Q: What is the starting design, and how does it sit on its target?

A: It is a nanobody against a DUF6922 domain-containing protein from the Parcubacteria group.

Target: MATVPSAVRASLWSYDIASLDLARDKNRIIFNVLNYGADEAVRWLFKTYSRTDIANVIRRTPRSEWSKKSLNFWSLVLKAKPERESRLSAPA

Nanobody: DVQLQESGGGLVQAGGSLRLSCAASGSIDTYISMGWWRQAPGKEREFVARIRHLGSTRLADSVKGRFTISIDSAENTLALQMNRLKPEDTAVYYCFAFTFGDYWGQGTQVTVSS

Predicted complex (target, then binder):
Amino acid sequence: MATVPSAVRASLWSYDIASLDLARDKNRIIFNVLNYGADEAVRWLFKTYSRTDIANVIRRTPRSEWSKKSLNFWSLVLKAKPERESRLSAPA
Amino acid sequence: DVQLQESGGGLVQAGGSLRLSCAASGSIDTYISMGWWRQAPGKEREFVARIRHLGSTRLADSVKGRFTISIDSAENTLALQMNRLKPEDTAVYYCFAFTFGDYWGQGTQVTVSS
């Protein structure tokens, strides 16, 4: 059974950890760890999911949802950027 | 591949100061975090300080108030300012970087005489 580290759980403060599914909730987990996570959470994230899956979360999560500093860093590192400004806008 | 090279170690009297530097082969702006660890003879390597890409820092309790970690973007180096040094700070100091893997420097000796 996969163990979610405490540092990852701290990034998911609004979610019911007991019902968390690594496959079903992949995009939420990735977004919150990139946006809020500490080093331990980031290490776990890149061991758990592929760089392609992680980069796709950057592309598919609207720019308006990101912390600006986190997005600037992860976009540079993963060579990806959001496809849209908000959930209500069309993809660019 | 990340390569790290420490400098600035040496012999210093108790109460003195040293500044360690760590040069990185890649742009530090793309590293998730960097830090310093140390190892005294016969002991395990222990955490000293870490700085994350967004600037937040963490220091070991034993060095808080005496050591400061920083990044010099112009020089592309990580630094550790060590003040009020104690004999207990004597160790080999290793630069560390986390960027899709863990990377270590070769170490620089710091010796604090009483």
């Amino acid at each position: 059974m996969a163990t979610v580290p405490s540092a990852v759980r701290a990034s998911l403060w609004s979610y019911d950890i007991a019902s968390l599914d690594l496959a079903r909730d992949k995009n939420r987990i990735i977004f919150n760890v990139l946006n809020y996570g500490a080093d331990e959470a980031v290490r776990w994230l890149f061991k758990t999911y592929s760089r392609t899956d992680i980069a796709n979360v950057i592309r598919r999560t609207p720019r308006s949802e990101w912390s600006k500093k986190s997005l600037n860093f992860w976009s540079l590192v993963l060579k990806a950027k959001p496809e849209r400004e908000s959930r209500l806008s069309a993809p660019a | 591949d990340v390569q790290l090279q420490e400098s600035g170690g040496g012999l210093v009297q108790a109460g003195g100061s040293l500044r360690l530097s760590c040069a990185a082969s890649g742009s530090i702006d793309t590293y998730i975090s960097m830090g310093w660890w140390r190892q005294a003879p016969g002991k395990e390597r222990e955490f000293v300080a870490r700085i994350r890409h967004l600037g937040s820092t963490r220091l070991a309790d034993s060095v808080k108030g005496r050591f400061t970690i920083s990044i010099d973007s112009a020089e592309n180096t990580l630094a550790l300012q060590m003040n009020r040094l104690k004999p207990e700070d004597t160790a080999v100091y290793y630069c560390f970087a986390f960027t899709f893997g863990d990377y270590w420097g070769q170490g620089t000796q710091v010796t604090v005489s009483s």

Numbering is sequential along each chain, not by an antibody scheme. All structures and binding effects are computed, not measured.

The nanobody rests on a mostly helical surface. Its Ser33, Arg50 and Arg52 converge on the target's Asp39, and its Asp102 pairs with the target's Arg43. Its Ile32, His53, Phe98 and Phe100 cover nearby, largely hydrophobic patches. Each round edits the parent, the best design so far.

Q: What happens with H53F? This CDR2 histidine lies against the target's Phe73.

A: It is expected to enhance affinity, and the variant becomes the parent. Phe53 touches the target's Trp74 as well as Phe73, and the binder's Phe100 also reaches Trp74. A less polar ring probably suits this aromatic patch.

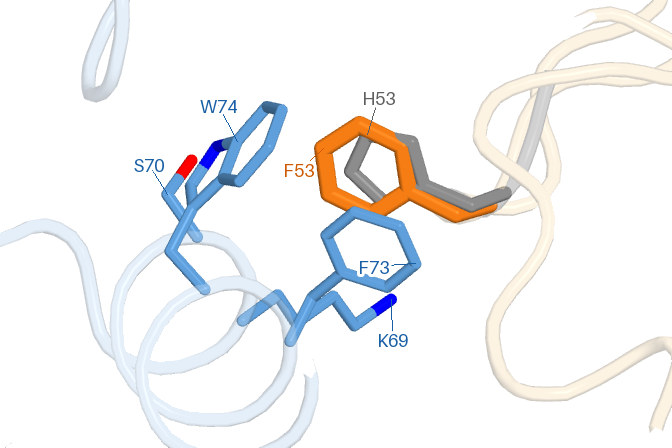
H53F by the target's Lys69, Ser70, Phe73 and Trp74, with the old side chain gray, the new one orange and target residues blue. Only one of the repeated predictions is pictured each time, with dashes for its possible hydrogen bonds; the text follows the consensus of the predictions, so the two can differ.

Q: And Y31L in CDR1, where the tyrosine only grazes the target's Phe73?

A: Affinity is expected to fall sharply, and no reliable pose emerges. So slight a contact doesn't explain this; the tyrosine may support the loop's shape.

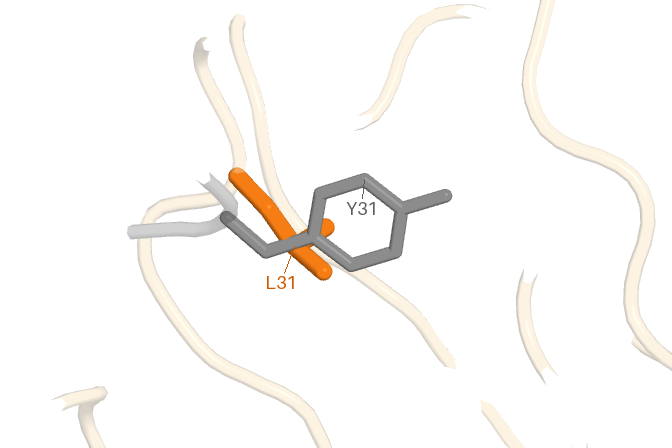
Y31L laid onto the parent's pose, with no target residue near enough to draw.

Q: Ser33 in CDR1 hydrogen-bonds to the target's Asp39. What about S33T?

A: It is expected to reduce affinity greatly. Thr33 keeps the bond and also presses against Asp39, so the contacts show no obvious loss. The extra methyl may crowd a tight site.

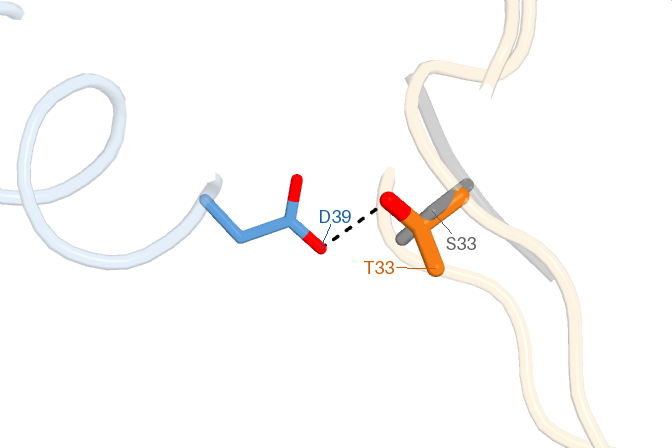
S33T beside the target's Asp39.

Q: What if S33R replaces that same hydrogen-bonding serine?

A: Here too the expected loss of affinity is large, and the complex can't be placed with confidence. Arginine complements aspartate in charge, but both substitutions suggest there is room only for something small.

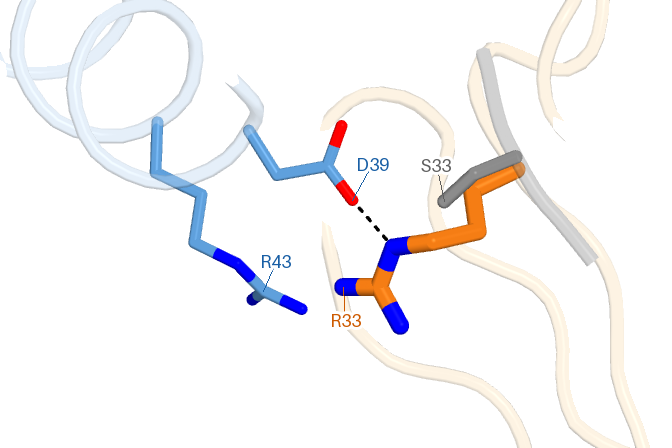
S33R with the target's Asp39 and Arg43.

Q: In CDR3, Phe98 rests on the target's Asp39, Val42 and Arg43. How does F98Q fare?

A: Much weaker affinity is expected, with no dependable pose. Flexible, polar glutamine probably can't replace a flat ring covering the valine and the arginine's aliphatic stem.

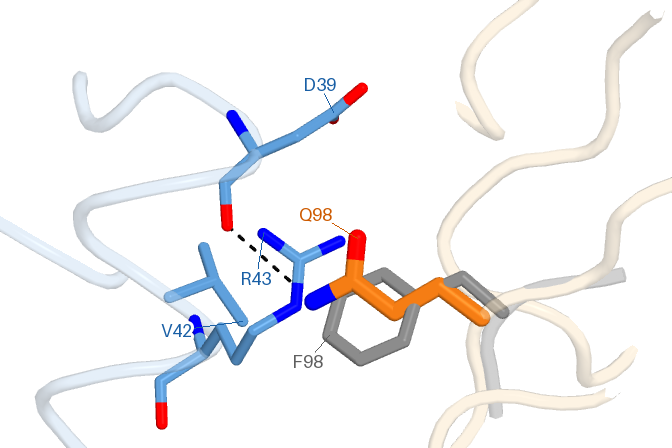
F98Q with the target's Asp39, Val42 and Arg43.

Q: Phe100, also in CDR3, contacts the target's Phe46, Arg51, Trp74 and Val77. What does F100R do?

A: It is expected to cut affinity severely, and the binding arrangement becomes uncertain. The edit would bring a positive charge into a mostly hydrophobic pocket beside Arg51, which is likely costly.

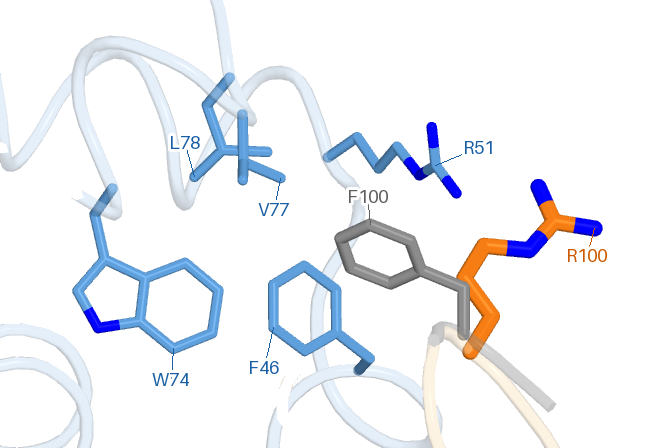
F100R laid onto the parent's pose, near the target's Phe46, Arg51, Trp74, Val77 and Leu78.

Q: And F100Y, adding a hydroxyl to the ring in that pocket?

A: Reduced affinity is expected, though less drastically than with arginine. Tyr100 keeps the target's Phe46, Arg51 and Val77 but trades Trp74 for Leu78, while the binder's Ile32 and Phe98 gain contact with Phe46. Accommodating the hydroxyl may push the ring from its preferred seat.

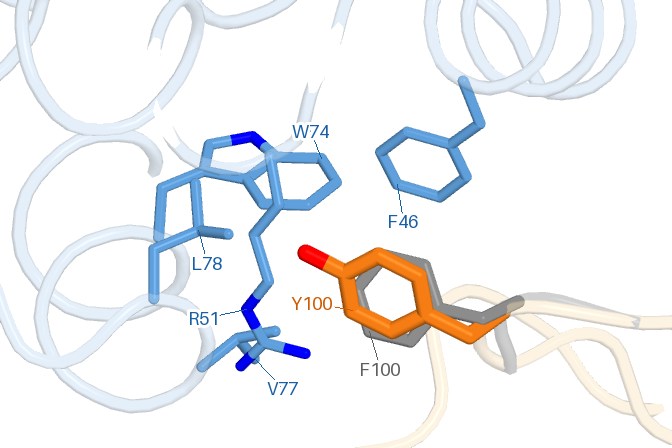
F100Y among the target's Phe46, Arg51, Trp74, Val77 and Leu78.

Q: What about F100G, which removes that ring altogether?

A: Expected affinity drops steeply, and no convincing pose remains. Glycine presumably leaves the pocket empty and loosens the loop.

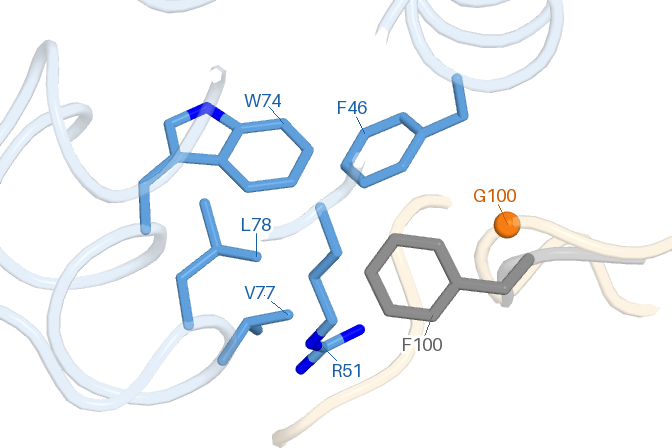
F100G with the target's Phe46, Arg51, Trp74, Val77 and Leu78.

Q: Ile32 in CDR1 sits against the target's Phe73 and Trp74. What comes of I32M?

A: The edit is expected to reduce affinity heavily, and it yields no trustworthy pose. Methionine is also hydrophobic, so isoleucine's compact, branched shape is probably what matters.

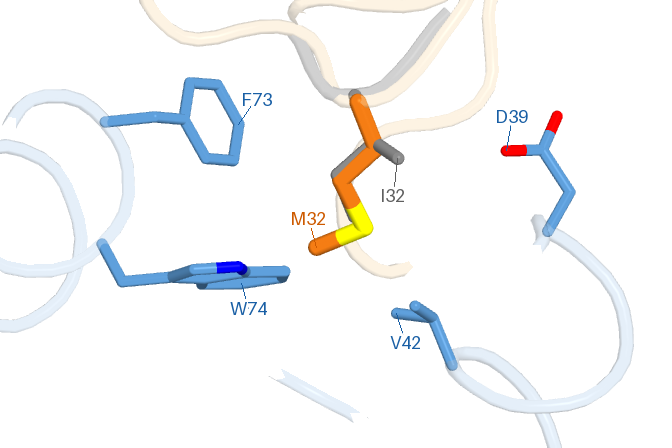
I32M near the target's Asp39, Val42, Phe73 and Trp74.

Q: How about F98W, enlarging the ring over the target's Asp39, Val42 and Arg43?

A: A large reduction in affinity is expected. Trp98 touches the same residues, and the binder's Arg50 gains a salt bridge to Asp39 relative to the parent. But the binder's Ser33 loses its bond to Asp39, and its Phe100 leaves Trp74. The added bulk seems to displace neighbouring contacts.

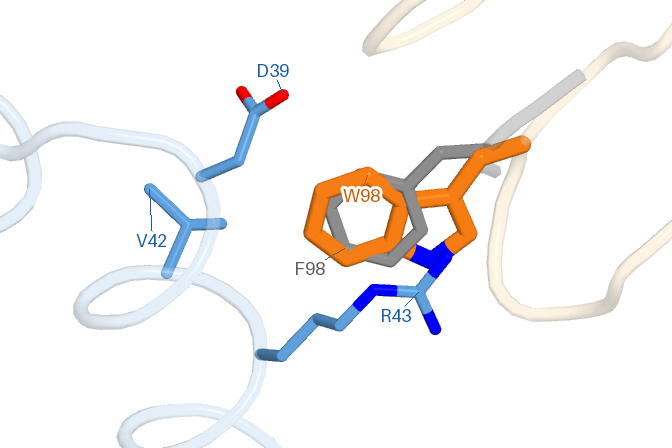
F98W against the target's Asp39, Val42 and Arg43.

Q: Leu54 in CDR2 leans on the target's Lys69. What does L54D do?

A: Enhanced affinity is expected, so this becomes the parent, with Phe53 retained. Asp54 still touches Lys69 and adds a backbone hydrogen bond to it. The binder's Phe53 gains the target's Ser70, while its Thr30 lets go of Leu76. A short, acidic side chain may settle better beside lysine, although no salt bridge is modelled.

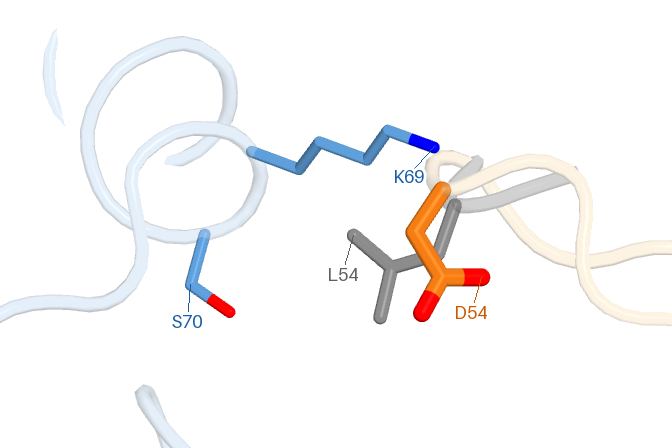
L54D by the target's Lys69 and Ser70.

Q: Arg52 in CDR2 forms a salt bridge with the target's Asp39, touches Ala38 and hydrogen-bonds to the backbone of Gly37. What about R52I?

A: This is expected to weaken affinity greatly. Ile52 hardly reaches Asp39, and the binder's Phe98 loses that residue too, though its Ile32 gains Val42. Isoleucine offers neither charge nor a side-chain hydrogen-bond donor, which likely accounts for the loss.

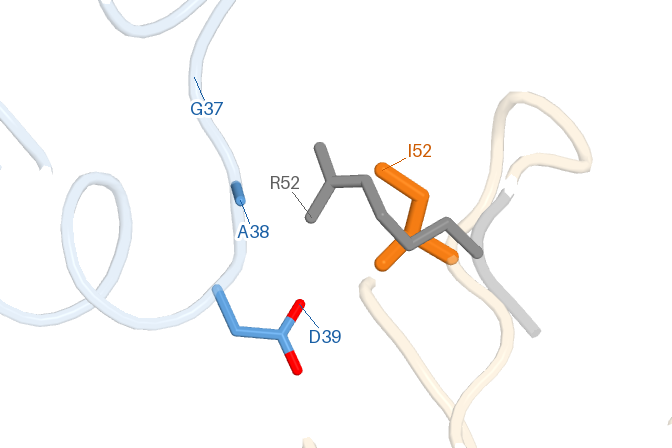
R52I with the target's Gly37, Ala38 and Asp39.

Q: What follows from D102F, at the CDR3 aspartate paired with the target's Arg43?

A: Affinity is expected to be far lower. The nanobody adopts a different pose, with Phe102 just brushing the target's Val8. The lost salt bridge may have helped fix its orientation.

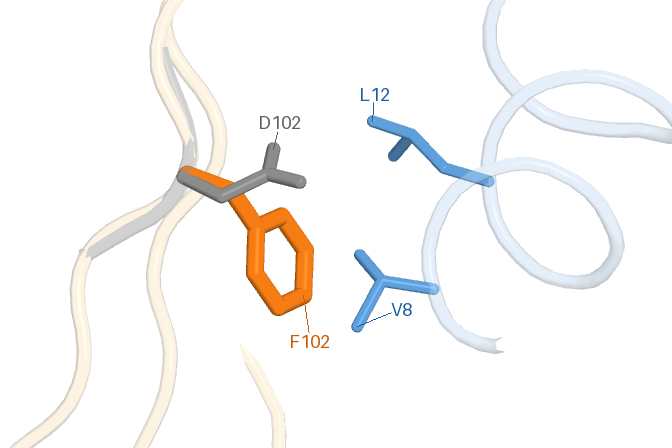
D102F near the target's Val8 and Leu12, with the parent laid onto the new pose.

Q: Asp54 touches the target's Lys69 and has that backbone bond to it. How does D54Y fare?

A: It is expected to reduce affinity substantially. Tyr54 still touches Lys69, but the bond disappears and the binder's Phe53 loses Ser70, while its Phe100 picks up Leu78. Like leucine, a bulkier, uncharged residue seems to seat this loop less well.

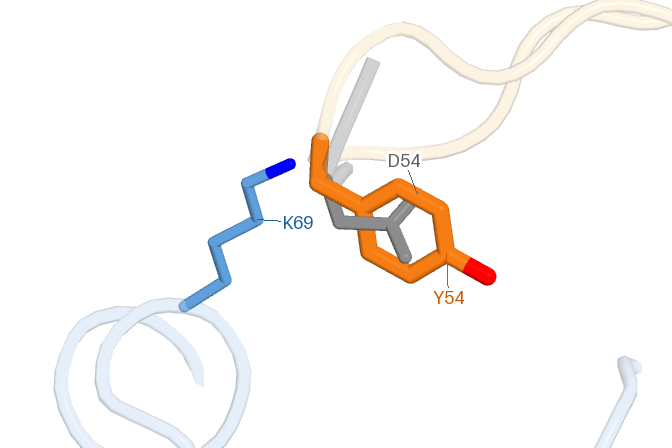
D54Y beside the target's Lys69.

Q: And D102L, putting leucine in place of the partner of the target's Arg43?

A: The expected drop in affinity is large. The pose shifts and Leu102 meets the target's Trp13, while the binder's Arg52 loses Ala38 and its Phe100 loses Trp74. Both hydrophobic replacements move the nanobody, suggesting that the charge pair anchors it.

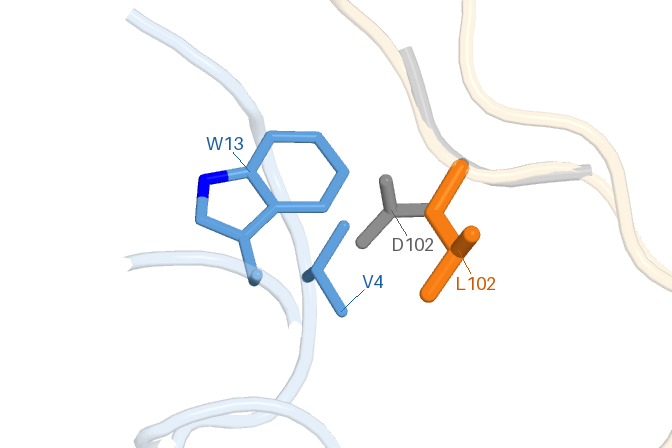
D102L near the target's Val4 and Trp13, with the parent laid onto the new pose.

Q: Phe96 in CDR3 only skims the target's Arg43. What does F96W change?

A: Affinity is expected to stay about the same, and the parent stands. Trp96 makes only glancing contact with the target's Asp39 and Arg43, so this position is probably too peripheral for a larger ring to matter.

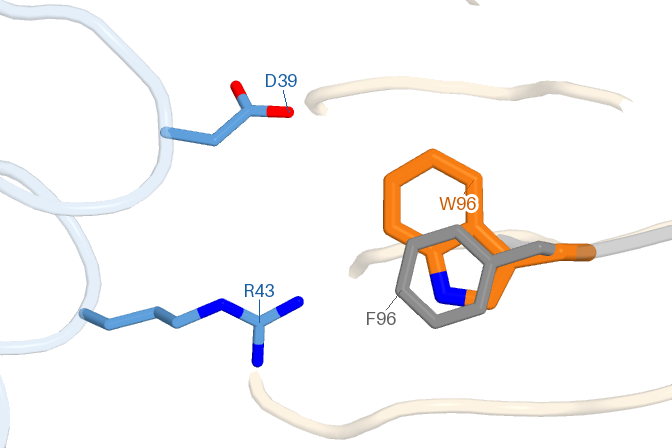
F96W near the target's Asp39 and Arg43.

Q: What about I32P, at the isoleucine touching the target's Phe73 and Trp74?

A: It is expected to reduce affinity, though less than methionine does. Pro32 keeps Phe73 but loses Trp74, and the binder's Thr30 regains Leu76. Proline is compact, but probably too short to span both rings.

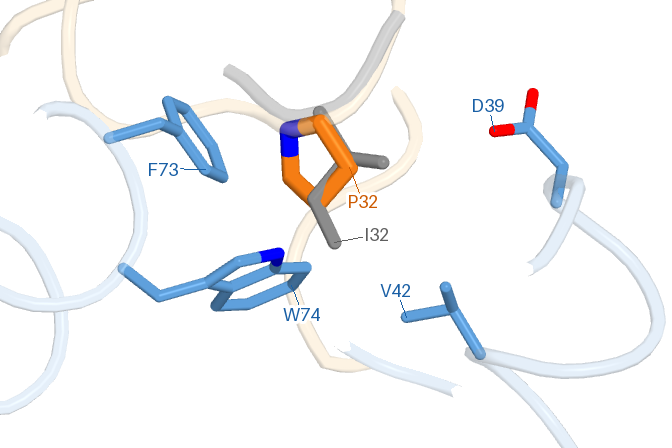
I32P near the target's Asp39, Val42, Phe73 and Trp74.

Q: Which design comes out best overall?

A: The one carrying H53F and L54D. It is expected to have much higher affinity than the start, with moderate confidence in the modelled interface.

Final design: DVQLQESGGGLVQAGGSLRLSCAASGSIDTYISMGWWRQAPGKEREFVARIRFDGSTRLADSVKGRFTISIDSAENTLALQMNRLKPEDTAVYYCFAFTFGDYWGQGTQVTVSS

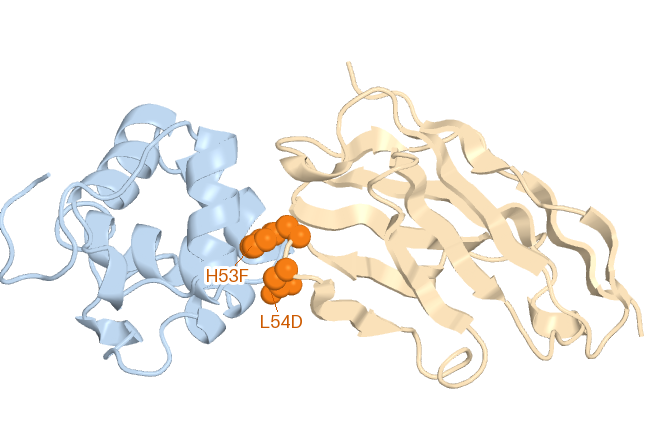
The whole final complex, with the target pale blue, the binder pale orange and the changed side chains as orange spheres.

Q: What does this target want from a binder?

A: The predictions favor polar anchors around a closely fitted hydrophobic centre. The target's Asp39 is best met by the binder's small Ser33 and positive Arg52, its Arg43 by Asp102, and its Lys69 by the short, acidic Asp54.

At the centre, they favor the binder's branched Ile32 and aromatic Phe53 against the target's Phe73 and Trp74, its Phe98 over Val42 and Arg43, and its Phe100 in the pocket of Phe46, Arg51, Trp74 and Val77. They also favor keeping the binder's Tyr31 despite its slight contact, while position 96 accepts either aromatic tried.

They argue against enlarging binder positions 33 or 98, adding polarity at 98 or 100, emptying the pocket at 100, reshaping 32, and putting hydrophobic side chains in place of the charges at 52, 54 or 102.